User: What is the target, and what is its binding site like?

Advisor: It is YjhB, a NUDIX-family ADP-ribose pyrophosphatase from Actinomycetes. The site is mostly strands and loops, mixing hydrophobic and aromatic side chains with arginines and many acidic residues. Every structure and outcome discussed here comes from computation, not experiment.

User: The target sequence is: MVTPENVLVAAGVLVRQQLGGQVLLQLRSDDGTWGLPGGRLEPGETLERAARRELWEETGLTAGQLRQLDVYSGPEFVVRYPDGYAAYVVGATFETSEFSGRLRADDAGETAGLAWFSEDRLPVQVNPYNRLVLRRAGLQL

The starting binder is this nanobody: QLQLVESGGGLVQAGGSMRLSCAASRNHRFFYVGWHRQAPGKQRELVAKIIDGSINYADSVKGRFTISRDNTKNTVYLQMNSLKVEDTAVYYCAAQRFFKMTLHWGQGTQVTVSS

Structure prediction before any mutation:
Amino acid sequence: MVTPENVLVAAGVLVRQQLGGQVLLQLRSDDGTWGLPGGRLEPGETLERAARRELWEETGLTAGQLRQLDVYSGPEFVVRYPDGYAAYVVGATFETSEFSGRLRADDAGETAGLAWFSEDRLPVQVNPYNRLVLRRAGLQL
Amino acid sequence: QLQLVESGGGLVQAGGSMRLSCAASRNHRFFYVGWHRQAPGKQRELVAKIIDGSINYADSVKGRFTISRDNTKNTVYLQMNSLKVEDTAVYYCAAQRFFKMTLHWGQGTQVTVSS
């Protein structure tokens, strides 16, 4: 397996419902696994701005106050693409229970579903990367 | 749904120039954008790509073709100079978002280089 030669920065959001405390996860079309809404930091963005933007783009929700929950890095956090590009990911996880808007999947068709889960009934289909992200965010997987 | 639409193709004499455009229907931030081409009876091949800001070209087009993007217009360009008959193909735009394995493809635009 080829060692990644690049480093990228990402941000994601753990959205909690105020009533019931359920968390929002998205189902990826490409591998059929659940994870947090999120994506890469773009040039000029703060981590918080990237998290807020990615949440809106992927789910239609606009976050209110975001709390920085975690920063992760290391050899377990790698993305690989078919053309051989690979990167270590340094990522931030934010949390919010303050949000508005109507849930919708993004226009790209890359999200197969969005759903709320109780913390004691999280989905089984979670890839290794997102399993670590969610465990570090305090969820029992 | 996200659509990629190519334009700018057509007929051009060998040695000429042509610029292709690929417009995205939505304001998405693509991690990967690229041009591919398929000549009759051949497999689709990469021509040029931008991935994470890095630009790469197929050997057969280096020095003649230039890929660029304008994020304010959600558009990717392929400037083709010193065209050869062997550049005749349908040219397809492709794009991919960060963390996603799915490539999105346009429907293609025909480029025909006559001698």

Numbering each chain sequentially, with no antibody scheme, how does the binder substitution Phe99Tyr compare with the parent, meaning the best design so far?

Advisor: It ranks lower. Phe99, in CDR3, rests against target Ala10, Gly39, Val79, Val89 and Tyr129, with backbone hydrogen bonds to Arg28 and Tyr81. The mutant has no reliable pose, but a hydroxyl may be hard to accommodate in this largely nonpolar pocket.

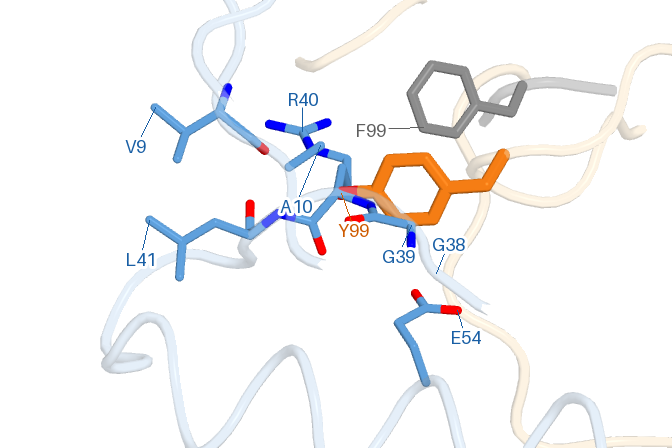
Phe99Tyr is overlaid on the parent's pose near target Ala10 and Gly39, with the old side chain gray, the new one orange and target residues blue. These views use one predicted model apiece and draw its polar contacts as dashes; a bond that most other predictions lack is treated as absent in the text.

User: What about Phe98Pro, next door?

Advisor: This mutant is predicted to bind more weakly. The parent's ring lies against target Leu8, Ala10, Gly39 and Arg40. Proline removes that ring and restricts the CDR3 backbone. Either could matter, and the mutant cannot be placed with confidence.

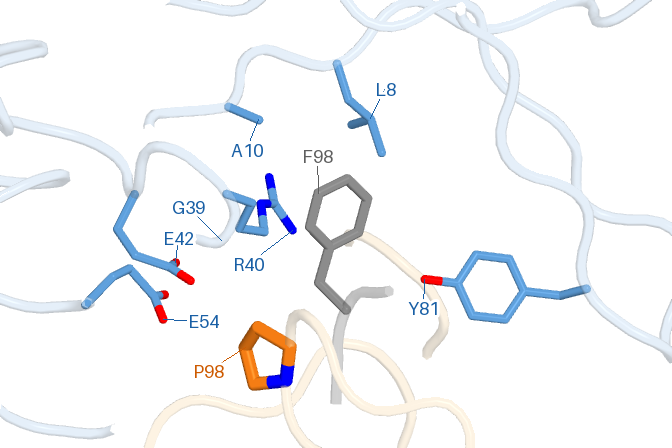
Phe98Pro is laid onto the parent's pose beside target Leu8, Ala10, Gly39 and Arg40.

User: How does Arg29Asp fare in CDR1?

Advisor: It is predicted to destabilize the complex. Binder Arg29 touches target Glu42 and Arg53, despite sharing the latter's charge. Aspartate would remove that repulsion, but it is shorter and might repel Glu42 instead. Its own contacts are uncertain.

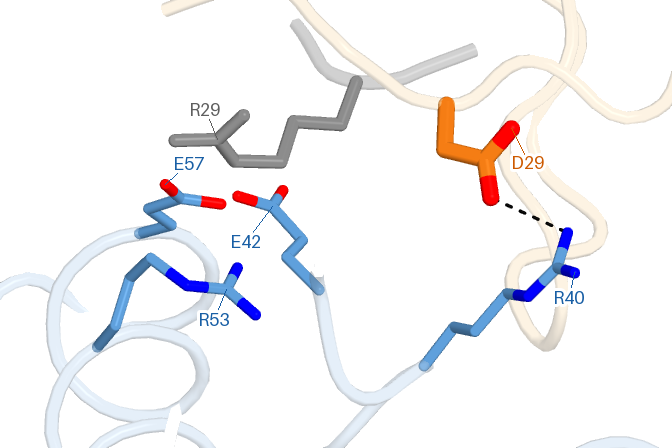
Arg29Asp is shown with target Arg40, Glu42, Arg53 and Glu57.

User: And Arg97Tyr in CDR3?

Advisor: That ranks below the parent. Binder Arg97 forms salt bridges with target Glu54, Glu58, Asp106 and Glu110. No dependable pose emerges for the mutant, but a neutral tyrosine probably cannot replace a positive charge in such acidic surroundings.

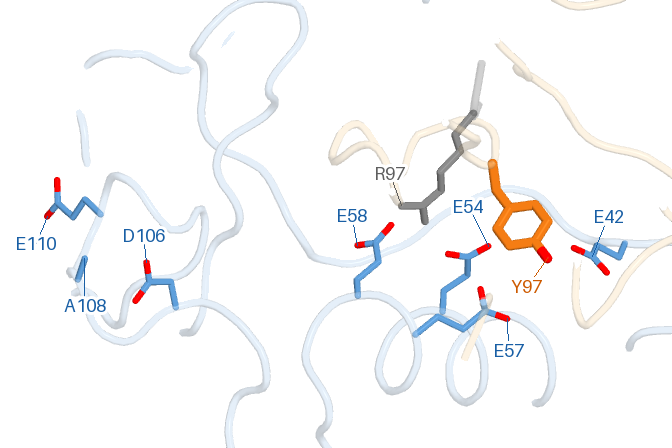
Arg97Tyr appears among target Glu54, Glu58, Asp106 and Glu110.

User: What does Phe98Gln do?

Advisor: Weaker binding is predicted. Glutamine is flexible and polar, and likely a poor substitute for the flat ring against target Leu8, Ala10, Gly39 and Arg40. The mutant's placement is unresolved, so this reading rests on the parent.

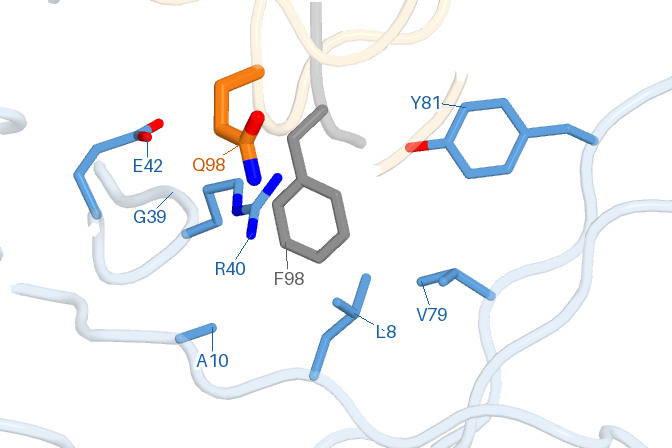
Phe98Gln is superimposed on the parent's pose near target Leu8, Ala10 and Arg40.

User: Does His28Ser change anything?

Advisor: The ranking is about the same, so the parent stays. His28, in CDR1, only grazes target Asp107 and Ala108. That suggests it contributes little, although where the serine would sit is unclear.

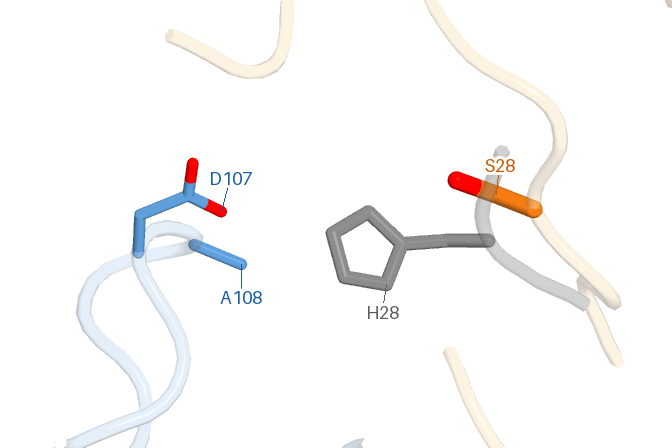
His28Ser is shown beside target Asp107 and Ala108.

User: How about Phe98Leu?

Advisor: The mutant ranks lower. It lacks a trustworthy pose, but since leucine is also hydrophobic, greasiness alone seems insufficient here. An aromatic face may fit better against target Leu8 and Arg40 than a branched side chain does.

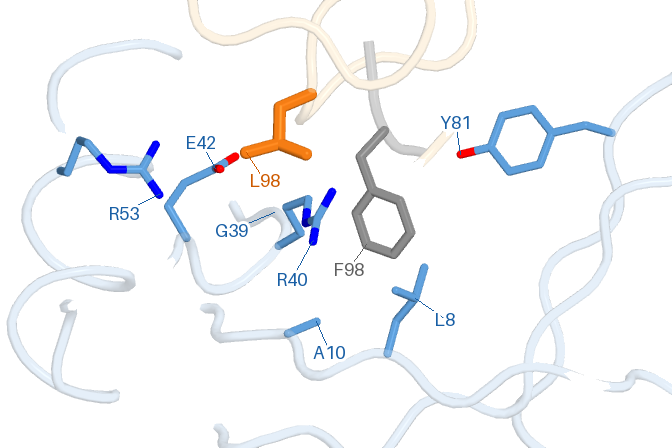
Phe98Leu is overlaid on the parent's pose with target Leu8, Gly39 and Arg40.

User: And the same exchange in CDR1, Phe31Leu?

Advisor: It is predicted to bind much more tightly, and becomes the parent. Phe31 touches target Leu8, Arg40, Tyr81 and Tyr85, whereas leucine keeps only the tyrosines. Binder Phe99 now picks up Leu8 and Arg40, so the smaller residue may let CDR3 settle more snugly. Elsewhere, binder Arg29 loses its contact with the like-charged target Arg53, and binder Lys49 loses its salt bridge to target Asp83.

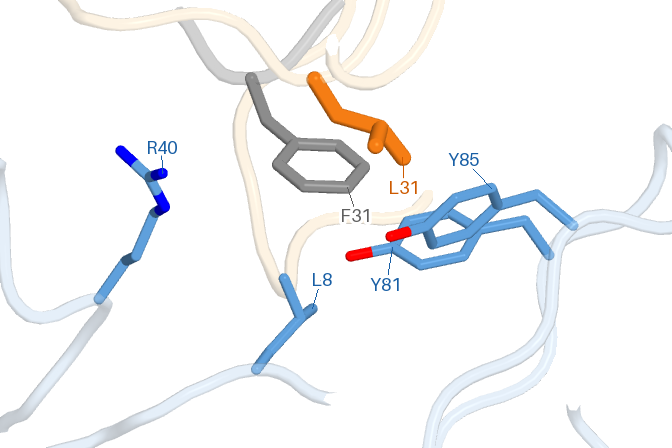
Phe31Leu is shown with target Leu8, Arg40, Tyr81 and Tyr85.

User: From that parent, what happens with Leu31Trp?

Advisor: It ranks far lower, so Leu31 stays. Leucine fits against target Tyr81 and Tyr85, while the tryptophan mutant has no convincing pose. With both phenylalanine and tryptophan behind leucine, the position seems to have limited room.

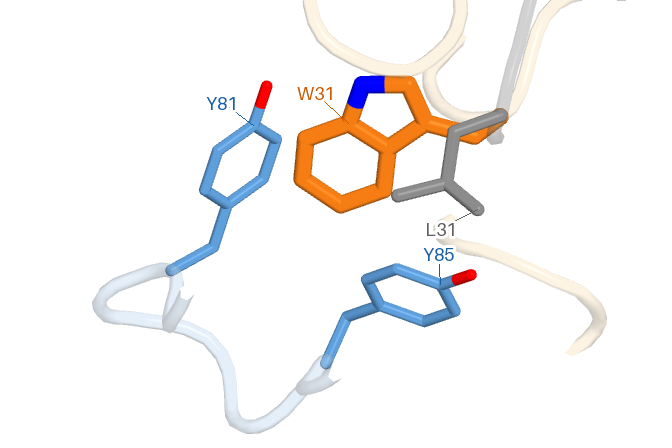
Leu31Trp appears next to target Tyr81 and Tyr85.

User: What is the effect of Met101His in CDR3?

Advisor: The substitution is predicted to destabilize the complex. Methionine touches target Asp30 and Tyr81, with a backbone hydrogen bond to Asp30. Histidine touches both too, and hydrogen-bonds to Arg28 and Asp30, so local contacts do not explain the result. Shifts elsewhere might contribute: binder Leu2 leaves target Ala108, binder Ile51 trades target Tyr85 for Asp83, and binder Arg97 nears the positive target Arg53.

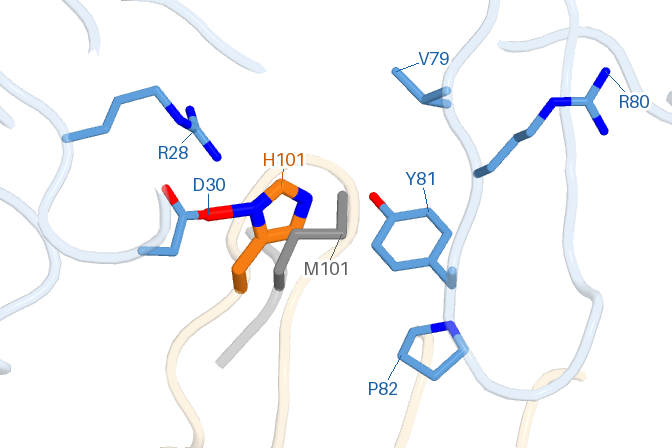
Met101His is shown with target Arg28, Asp30 and Tyr81.

User: Where does Asp52Leu, in CDR2, rank?

Advisor: Far below the parent. Binder Asp52 leans on target Tyr85 and hydrogen-bonds to it. A leucine side chain cannot make that bond, which may account for the drop, though the mutant's arrangement is uncertain.

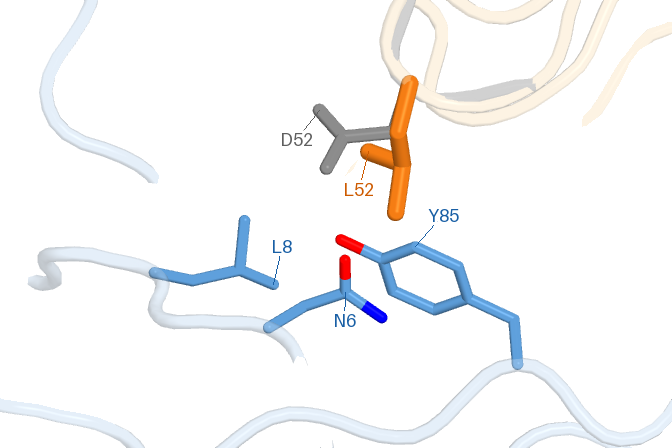
Asp52Leu is laid onto the parent's pose near target Asn6, Leu8 and Tyr85.

User: What about Tyr32Asn and Arg97Val together?

Advisor: The pair is predicted to weaken binding. In CDR1, Tyr32 just brushes target Asp83, and asparagine similarly skims Ser29 and Asp30. Binder Arg97 has salt bridges to target Asp106 and Glu110 in this parent, while valine makes no lasting contact. Losing the charge is a plausible cause, consistent with Arg97Tyr, but the binder also sits differently, and neither substitution can be blamed alone.

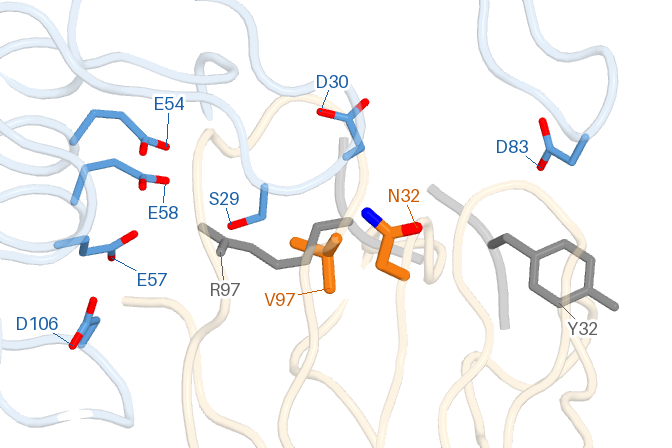
Tyr32Asn and Arg97Val are shown with target Ser29, Asp30, Asp83 and Asp106.

User: How does Phe98Asp do?

Advisor: Much weaker binding is predicted. In this parent, Phe98 lies against target Leu8 and Arg40. Aspartate might seem a partner for that arginine, but no reliable pose supports the pairing. Losing the ring and putting a charge beside Leu8 are probably both costly.

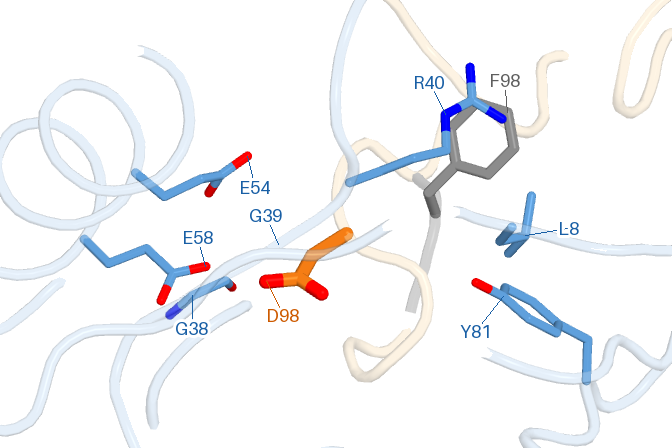
Phe98Asp appears with target Leu8, Arg40, Glu54 and Glu58.

User: What about Gln96Arg combined with Met101Gln?

Advisor: Together they are predicted to stabilize the complex, and both carry forward. In CDR3, Arg96 keeps the old glutamine's contact with target Tyr81, adds Pro82 and forms a salt bridge with Asp83. Binder Gln101 gives up methionine's contact with target Tyr81, retains the packing and backbone hydrogen bond with Asp30, and adds a hydrogen bond to the backbone of Arg80. Binder Arg29 also gains a salt bridge to target Glu57, while approaching Arg53 again. The new polar pairings plausibly help, but the credit cannot be divided between the substitutions.

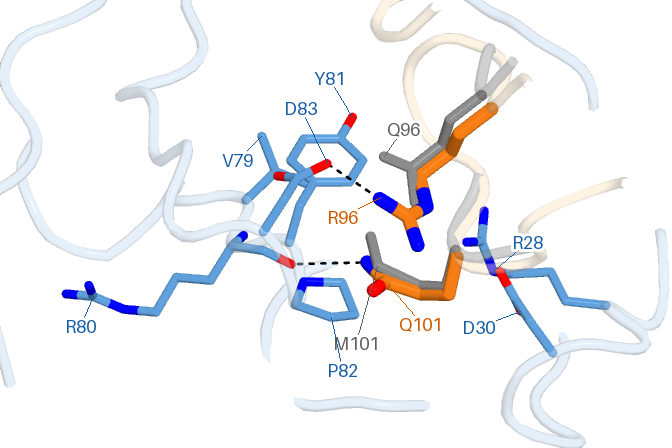
Gln96Arg and Met101Gln are shown with target Asp30, Arg80, Tyr81, Pro82 and Asp83.

User: And Lys100Arg?

Advisor: Predicted binding is essentially unchanged, so lysine stays. This CDR3 residue forms a salt bridge with target Glu58 and touches Glu110, close to the positive Arg28. Arginine keeps all that, adding a hydrogen bond to Gln26 and a salt bridge to Glu110. The contacts do not explain why these additions bring no advantage.

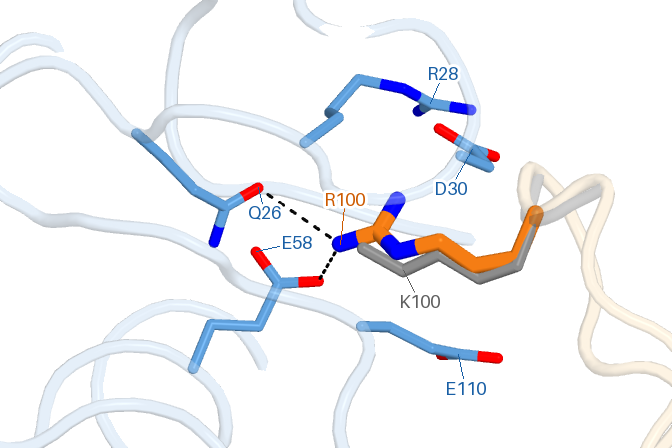
Lys100Arg appears among target Gln26, Arg28, Glu58 and Glu110.

User: How does Phe98Tyr compare?

Advisor: It ranks higher and becomes the parent. Tyrosine rests against target Leu8 and Arg40 just as phenylalanine does, preserving the aromatic ring that proline, glutamine, leucine and aspartate lack. Meanwhile, binder Arg29 loses both its proximity to target Arg53 and its salt bridge with Glu57. No hydrogen bond appears for the new hydroxyl, so the reason for the gain remains open.

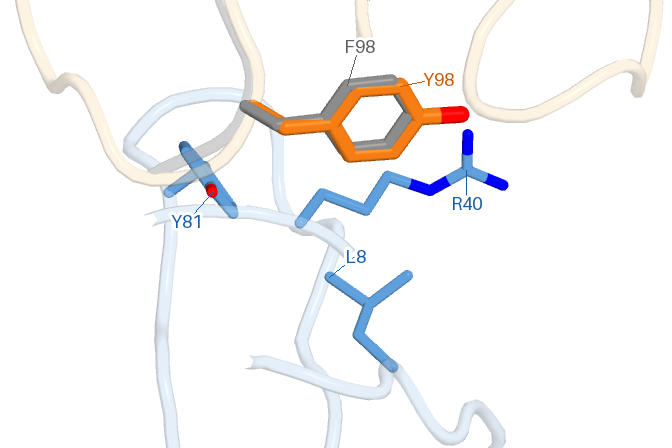
Phe98Tyr is shown with target Leu8, Arg40 and Tyr81.

User: Which design ranks highest overall?

Advisor: The one carrying Phe31Leu, Gln96Arg, Phe98Tyr and Met101Gln. It ranks far above the start, and its interface is predicted with moderate confidence.

Its sequence is: QLQLVESGGGLVQAGGSMRLSCAASRNHRFLYVGWHRQAPGKQRELVAKIIDGSINYADSVKGRFTISRDNTKNTVYLQMNSLKVEDTAVYYCAARRYFKQTLHWGQGTQVTVSS

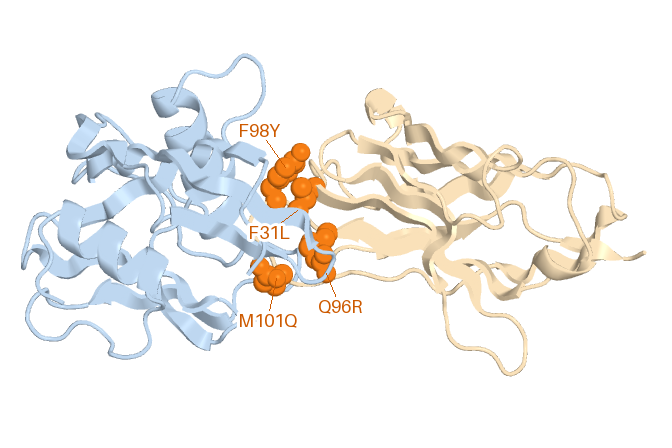
The whole final complex has the target in pale blue and the binder in pale orange, with side chains that differ from the start as orange spheres.

User: What does this target want from a binder?

Advisor: The predictions favor an aromatic pair in CDR3 flanked by positive charges. Binder Phe99 occupies the pocket around target Ala10, Val79 and Val89, while binder position 98, preferably tyrosine, covers target Leu8 and Arg40. Binder Arg97 pairs with target Asp106 and Glu110, and either lysine or arginine at 100 reaches target Glu58. Binder Arg96 and Gln101 are favored jointly, engaging target Asp83, Asp30 and the Arg80 backbone. Outside CDR3, the preference is for leucine at 31 against target Tyr81 and Tyr85, and aspartate at 52 to hydrogen-bond with Tyr85.

On the binder, the predictions argue against nonaromatic residues at 98, tyrosine at 99, bulky rings at 31, histidine at 101, aspartate at 29, leucine at 52 and removing the charge at 97.